The binding site on the DUF3088 domain-containing protein posed a mixed chemical problem. It combined a helical face rich in alanine, strands bearing phenylalanine and glycine, and several glutamates. A binder had to cover nonpolar surface while accommodating the charges and backbone groups around it.

Target sequence: MAAKDRLFVLDIDYADPAFAPRRFYCKDSVTVEGLLALFPERAGHIELVRVPWPRPRAAVVEALGEANQNLPALAFAEGGFANDIEAVLAALHTRHGFPERHP

Starting nanobody (VHH) sequence: QVQLVESGGGLVQTGGSLRLSCAASGRTSSIKGMGWFRQAPGKEREFVSSIKWSDGTTFYANSVKGRFTISRDNAKNTVYLQMNSLKAEDTAVYYCAASPFQVPYVEYERDFYYWGQGTQVTVSS

Modelled complex:
């Protein structure tokens, strides 16, 4: 099986102890997961990895390093990554054919 | 939403020099690297040189090493390509390009998302 790009997102519906008892979602993680849900043929070439909110985010640290734990992030199969929403959306477009975000 | 504008192209004799400039504007905080590609008539676009924004690491195609130097102006989101010892085979449209991606080698065309319109460099004997 060929290696896939891996898309790391925060789990939907998480707690932050600084704001207990409130529950949250990450707007950017929801955006990219929504794209995967709406374009399943393209999404099939990407491994989706859902990550619990608390740091350290072990799967992300292992893939991208301790300094690069912001999510969503796309790890490229051949090395390298995008880990801000603009870069992630650009990479989804150029590497996997998703439409671009309307300006 | 990054715009790239090249300048400095023109006609030069073999052995001569030119300096290309590329200014980035718009959402420049998204830029992680910038560089130059070129396309000669009838050929595919090829990598020339790039610079990684985070640490200033530079990359060069083998065909230009020792003759071309890439640099940047930290304050102006501008990169320069100093082209020395120019040869007829350097004749091409030179494109500035920018990458929003954190990649170990900023030299593969697919990693460059933003592109300028190109500037012509013609080297005559």
């Amino acid at each position: 099986m060929a290696a896939k790009d891996r898309l790391f997102v925060l789990d939907i519906d998480y707690a932050d102890p600084a704001f207990a008892p409130r529950r949250f979602y990450c707007k950017d993680s929801v955006t990219v997961e929504g794209l995967l849900a709406l374009f399943p043929e393209r999404a099939g070439h990407i491994e989706l990895v859902r990550v619990p909110w608390p740091r350290p985010r072990a799967a992300v640290v292992e893939a991208l390093g301790e300094a690069n734990q912001n999510l969503p992030a796309l790890a490229f199969a051949e090395g390298g990554f995008a880990n801000d929403i603009e870069a992630v959306l650009a990479a989804l477009h150029t590497r996997h054919g998703f439409p671009e975000r309307h300006p | 939403q990054v715009q790239l504008v090249e300048s400095g192209g023109g006609l030069v004799q073999t052995g001569g020099s030119l300096r290309l400039s590329c200014a980035a504007s718009g959402r420049t905080s998204s830029i992680k690297g910038m560089g130059w590609f070129r396309q000669a008539p009838g050929k595919e676009r090829e990598f020339v040189s790039s610079i990684k924004w985070s640490d200033g690491t530079t990359f060069y195609a083998n065909s230009v090493k020792g003759r071309f130097t890439i640099s940047r102006d930290n304050a102006k989101n501008t990169v320069y390509l100093q082209m020395n010892s120019l040869k007829a085979e350097d004749t091409a449209v030179y494109y500035c390009a920018a990458s929003p991606f954190q990649v170990p080698y900023v030299e593969y065309e697919r990693d460059f998302y933003y592109w300028g319109q190109g500037t012509q460099v013609t080297v005559s004997s």

All structures and binding outcomes described here were computed, and none has been checked by experiment. Residues are numbered sequentially along each chain, without an antibody numbering scheme.

The starting nanobody, the first running best, engaged mainly through CDR3. Its P100, F101 and Y113 lay against the target helix, F101 and V103 met target F76, and Q102 formed a backbone hydrogen bond with target F81. Binder R27 and K32 in CDR1 and R110 in CDR3 made salt bridges to target E86, D84 and E78, respectively. A script chose the edits, always applying them to the running best.

## Variant 1

The CDR3 edits P104T and Y113W gave a far poorer predicted binder. P104 had grazed target G79 and G80, while Y113 had rested on target A90 and T94 and hydrogen-bonded to target E100. The variant could not be placed reliably. Tryptophan is larger than tyrosine and lacks its hydroxyl, which may have spoiled the fit, although losing proline could also have loosened the loop.

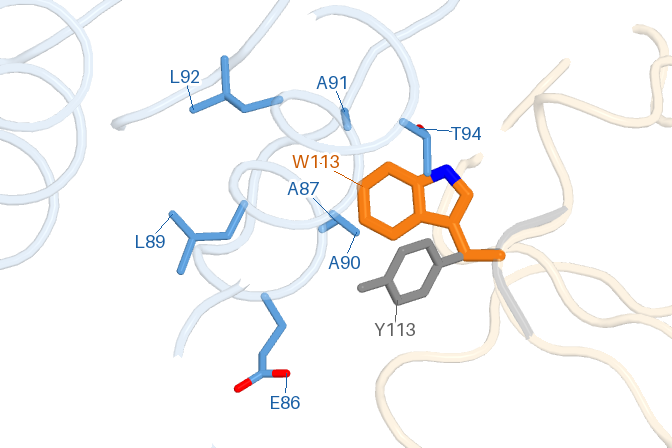
Y113W overlaid on the earlier pose, with the old side chain gray, the new one orange, and target residues including A90, A91 and T94 blue. These views use one predicted model apiece and draw its polar contacts as dashes; the discussion ignores those that don't recur across predictions.

## Variant 2

At the same positions, P104V and Y113L underperformed severely in silico, leaving the binding geometry uncertain. Leucine is nonpolar but offers neither a ring for the helix nor a hydroxyl for target E100. That loss was a plausible cause, though the edits were not separated.

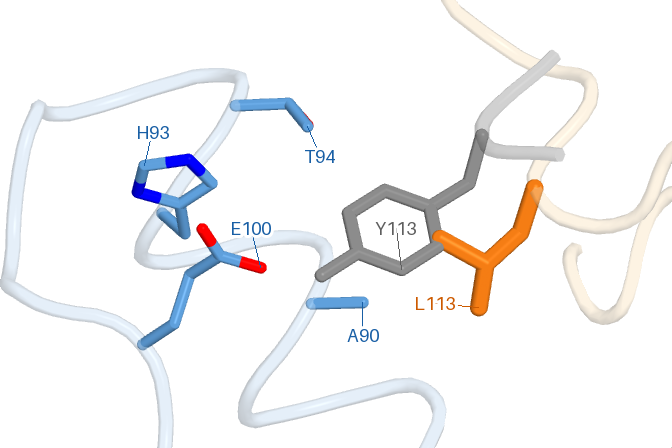
Y113L beside target A90, H93, T94 and E100.

## Variant 3

V106G with Y108E was about level with the running best by the score and was not kept. Neither CDR3 position touched the target consistently, before or after. A backbone hydrogen bond appeared between binder Q1 and target E86, without evident net benefit.

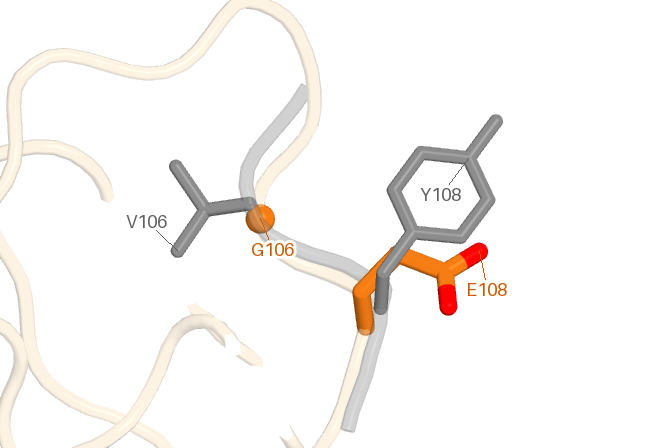
V106G and Y108E, with no target residue near enough to draw.

## Variant 4

Q102R left predicted binding essentially unchanged, so the starting design stayed. Arginine, like glutamine, lay against target F81 and bonded to it backbone to backbone. Such a bond does not use the side chain, which probably explained why the added charge was tolerated.

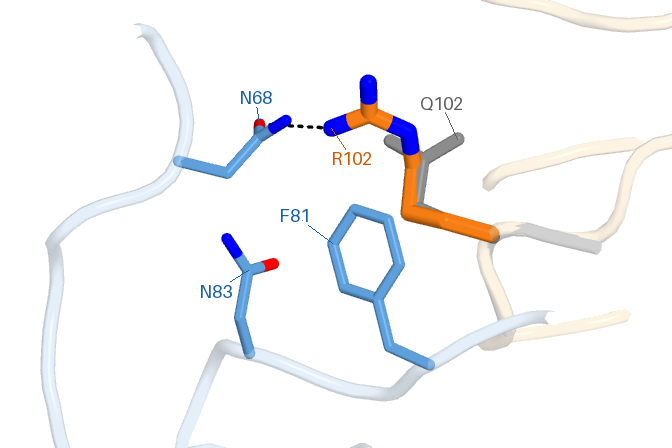
Q102R near target N68, F81 and N83.

## Variant 5

K52R in CDR2 and Q102Y in CDR3 together outperformed the running best in silico, and both were carried forward. Position 52 had no stable target contact with either residue, and Y102 preserved the backbone bond and packing with target F81. An aromatic ring may suit that phenylalanine neighbor, but the unchanged contacts did not reveal which edit helped.

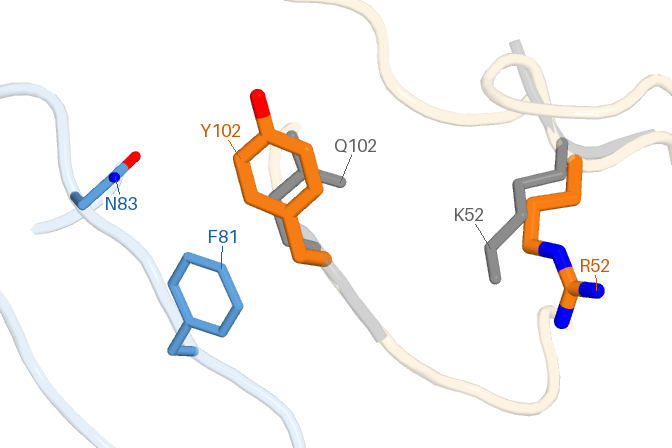
Q102Y and K52R, shown with target F81 and N83.

## Variant 6

The combination of R27K, F101D and Y102F was far inferior by the score, and no dependable complex emerged. F101 had sat among target F76, A82, A87, A90 and A91, where burying a charged aspartate would be costly. This seemed the likeliest cause, since lysine retained the charge that paired with target E86 and position 102 stayed aromatic.

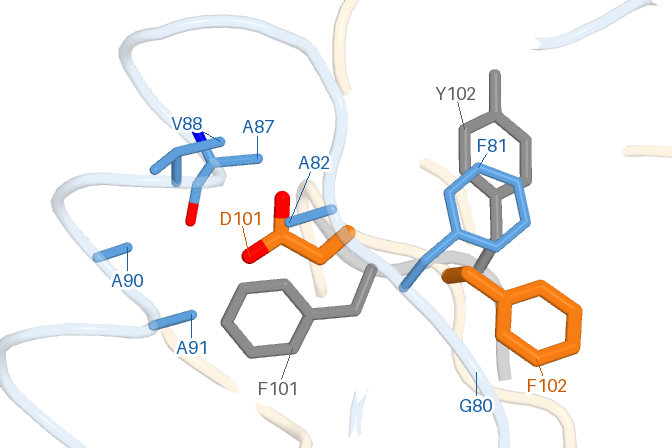
F101D and Y102F overlaid on the earlier pose, near target F81, A82, A87, A90 and A91.

## Variant 7

R110T and Y113K produced a much poorer predicted binder, with no trustworthy placement. The edits removed the arginine that paired with target E78 and the ring that covered target A90 and T94. Lysine could in principle pair with target E100, but that possibility apparently did not compensate.

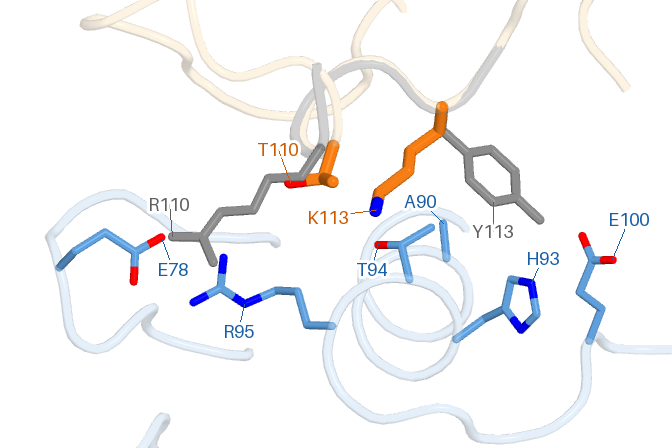
Y113K and R110T overlaid on the earlier pose, near target E78, A90, T94 and E100.

## Variant 8

With R27K, F101H and V103K, the design underperformed by a wide margin in silico. Its orientation was unresolved, so the fate of the salt bridge to target E86 was unknown. F101 and V103 had both contacted target F76, and a polar histidine and charged lysine probably matched that hydrophobic patch badly.

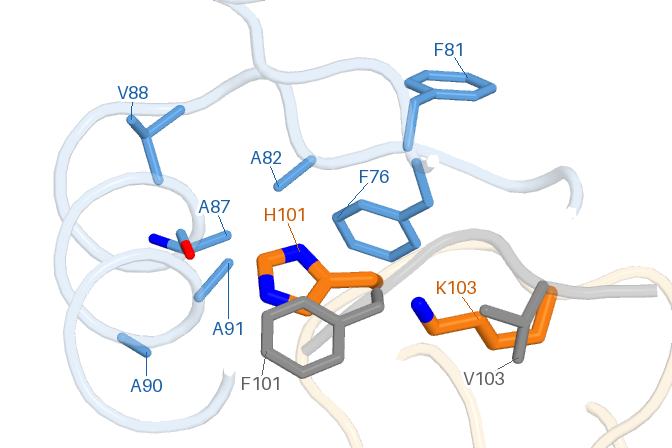
F101H and V103K overlaid on the earlier pose, near target F76, F81, A87 and A91.

## Variant 9

V103A plus R110F was markedly inferior by the score. The shorter A103 lost target F76 and only brushed target G80. F110 gave up the salt bridge and merely skimmed target E78, T94 and R95. Although binder P104 settled against target G79 and a positive charge near target R95 was removed, the losses appeared to dominate.

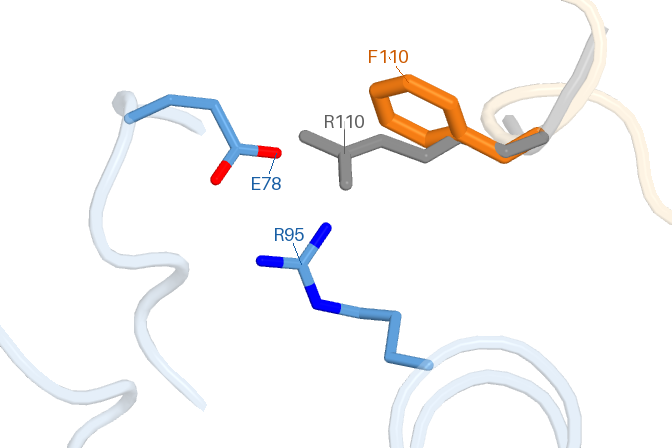
R110F beside target E78 and R95.

## Variant 10

Y108E alone gave a better predicted binder and joined the running best. Position 108 still made no persistent target contact, but binder R110 gained packing and a backbone hydrogen bond with target T94, and Y113 came to rest against target E100. The effect was probably indirect, through the conformation of CDR3. In variant 3, V106G may have masked it, or the absence of K52R and Q102Y may have mattered.

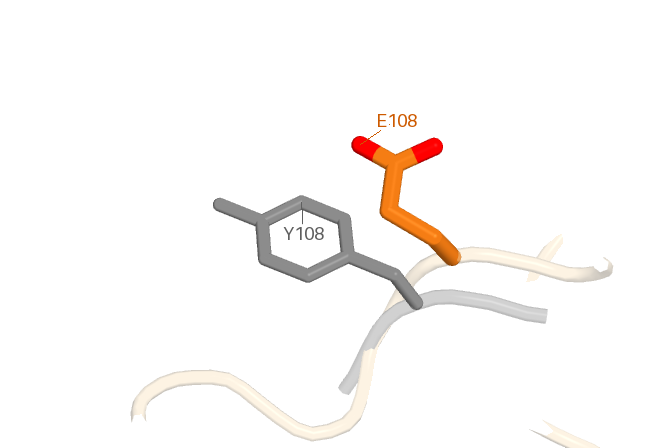
Y108E, with no target residue within drawing range.

## Variant 11

Y102I, F112Y and Y113F together underperformed heavily in silico. I102 maintained the interactions with target F81, whereas position 112 lost its faint touch on target T94. F113 still covered target A90 and T94 but, lacking the hydroxyl, lost its hydrogen bond and packing with target E100. Binder R110 also disengaged from target T94 and R95, while K32 regained its salt bridge to target D84. The missing hydroxyl was a reasonable suspect, though not an isolated one.

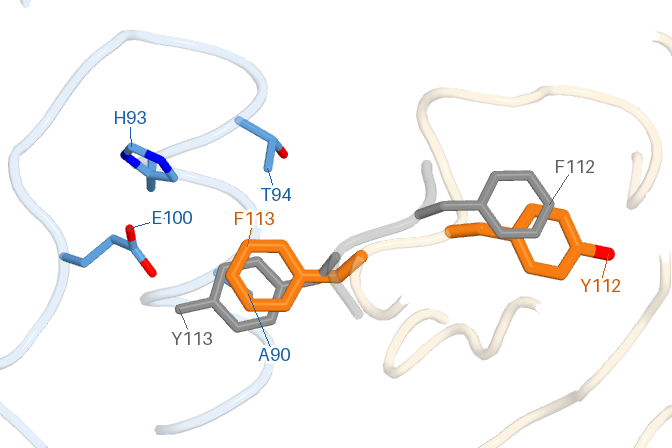
Y113F and F112Y near target A90, H93, T94 and E100.

## Variant 12

S29Y, Y102G and Y113P made a far poorer predicted binder whose position could not be established. S29 in CDR1 had made no regular contact. Glycine removed the side chain lying on target F81, and proline removed the tyrosine that reached target A90, T94 and E100. Either could also have disturbed the CDR3 backbone, glycine through flexibility and proline through constraint.

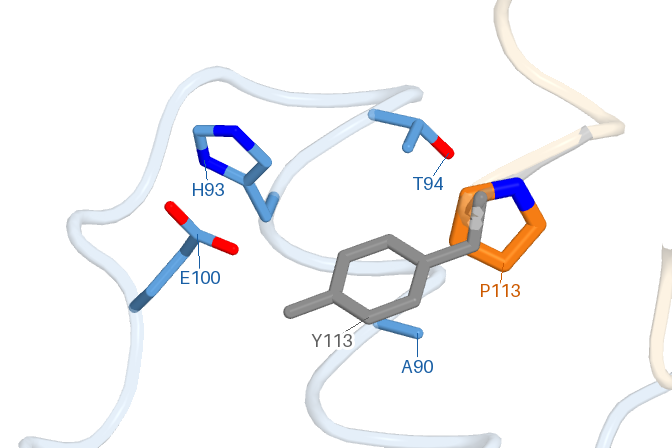
Y113P overlaid on the earlier pose, near target A90, H93, T94 and E100.

## Variant 13

E107T was inferior by the score. Neither residue at this CDR3 position engaged the target steadily, yet packing was lost between binder R110 and target T94 and between binder Y113 and target E100. Binder D111 no longer sat near the like charge of target E78, but any relief was insufficient. E107 may have helped to position the loop.

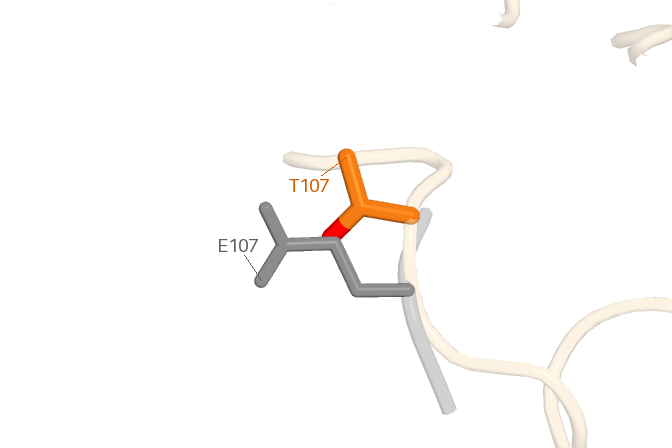
E107T, with no target residue close enough to show.

## Variant 14

The CDR3 edits P100I, F101M and P104V were jointly superior by the score, and all were carried forward. Where proline had met only target A87, I100 extended across target E86, A87 and A90. M101 kept target F76, A90 and A91 while releasing A82 and A87, and V104 lay on target G79 as proline had. Binder Y114 gained a hydrogen bond to target E86, D111 was no longer close to target E78, and Y113 lost its packing with target T94. Isoleucine and methionine may have shared the nonpolar surface more effectively, but no single edit could be credited.

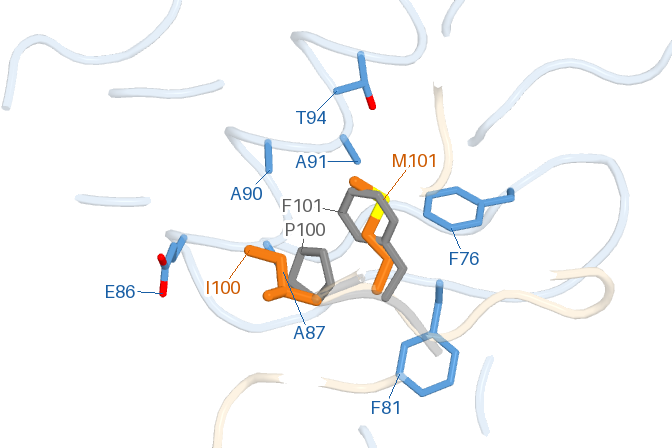
F101M and P100I among target residues including F76, E86, A87, A90 and A91.

## Variant 15

The reversions I100P and V104P, combined with F112Y, underperformed greatly in silico. P100 retreated to target A87, P104 spread over target E78, G79 and G80, and position 112 again lost its marginal contact with target T94. Binder V103, R110 and Y113 lost packing with target F76, T94 and E100, respectively. Binder K32 and Y105 gained contacts with target D84 and E78, but D111 also returned near that glutamate. The loop seemed to have shifted unfavorably, through the reversions, F112Y or both.

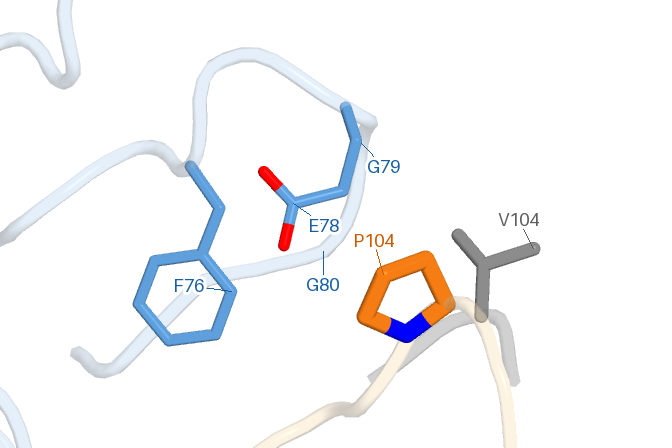
V104P beside target F76, E78, G79 and G80.

## Variant 16

I100H, Y102M and Y114N were far inferior by the score and yielded no credible arrangement. Histidine put a polar ring where isoleucine had covered the helix, and asparagine was probably too short to reach target E86. Methionine replaced the ring against target F81, though that position had tolerated change before.

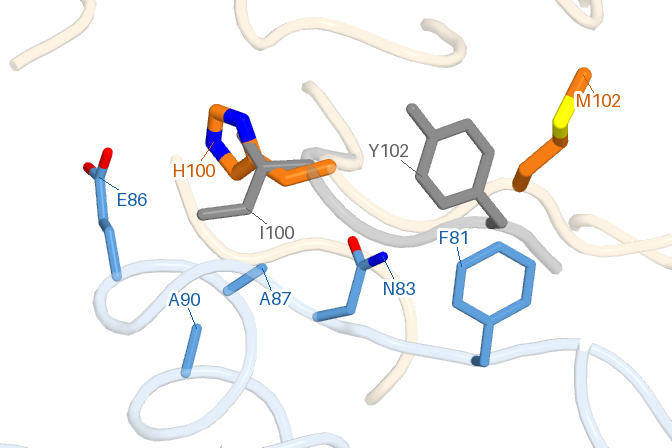
Y102M and I100H overlaid on the earlier pose, near target F81, N83, E86, A87 and A90.

## Variant 17

Y114D was a poorer predicted binder. Aspartate lost the hydrogen bond to target E86 and made no lasting contact of its own, while binder I100 slipped off target A90. A short, negative side chain was probably ill suited to facing a glutamate.

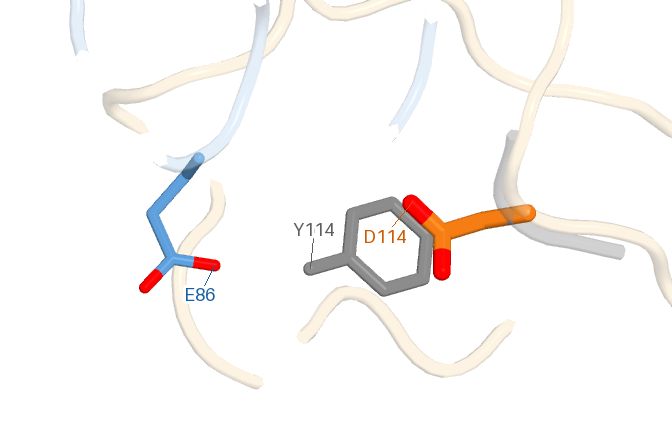
Y114D with target E86.

## Final design and target preferences

Variant 14 was the best design overall and a far better predicted binder than the start, with a confidently modeled interface. It carried K52R, P100I, F101M, Q102Y, P104V and Y108E.

Final sequence: QVQLVESGGGLVQTGGSLRLSCAASGRTSSIKGMGWFRQAPGKEREFVSSIRWSDGTTFYANSVKGRFTISRDNAKNTVYLQMNSLKAEDTAVYYCAASIMYVVYVEEERDFYYWGQGTQVTVSS

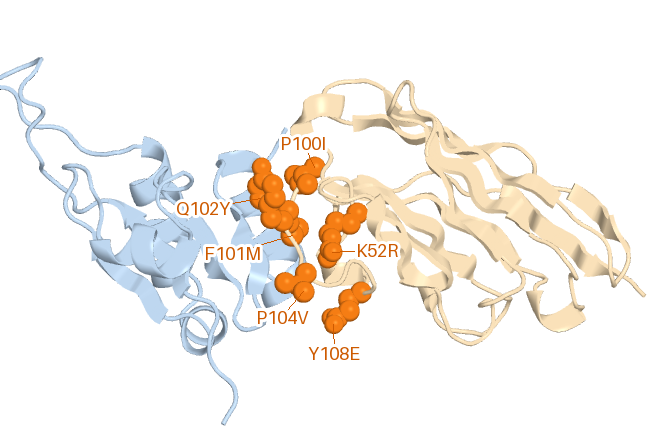
The final complex, with the target pale blue, the binder pale orange, and side chains that differ from the start as orange spheres.

The predictions favored an interface carried by CDR3, with a nonpolar stretch over the target's helical alanines, F76 and G79. This meant isoleucine at binder position 100, methionine or phenylalanine at 101, and valine at 103 and 104. Position 102 supplied a backbone bond to target F81 that several side chains supported, with tyrosine in the best design.

Around that core, the predictions favored polar partners for the target's glutamates: binder R110 for target E78, Y113 for target E100, and Y114 for target E86. Glutamate was also preferred at binder positions 107 and 108, apparently for indirect reasons.

The changes to avoid were polar or charged residues at binder positions 100, 101 and 103, a smaller residue at 103, tyrosine at 112, and replacement of E107, R110, Y113 or Y114. Only E107T and Y114D were tested alone, so the other cautions were inferred from combined edits.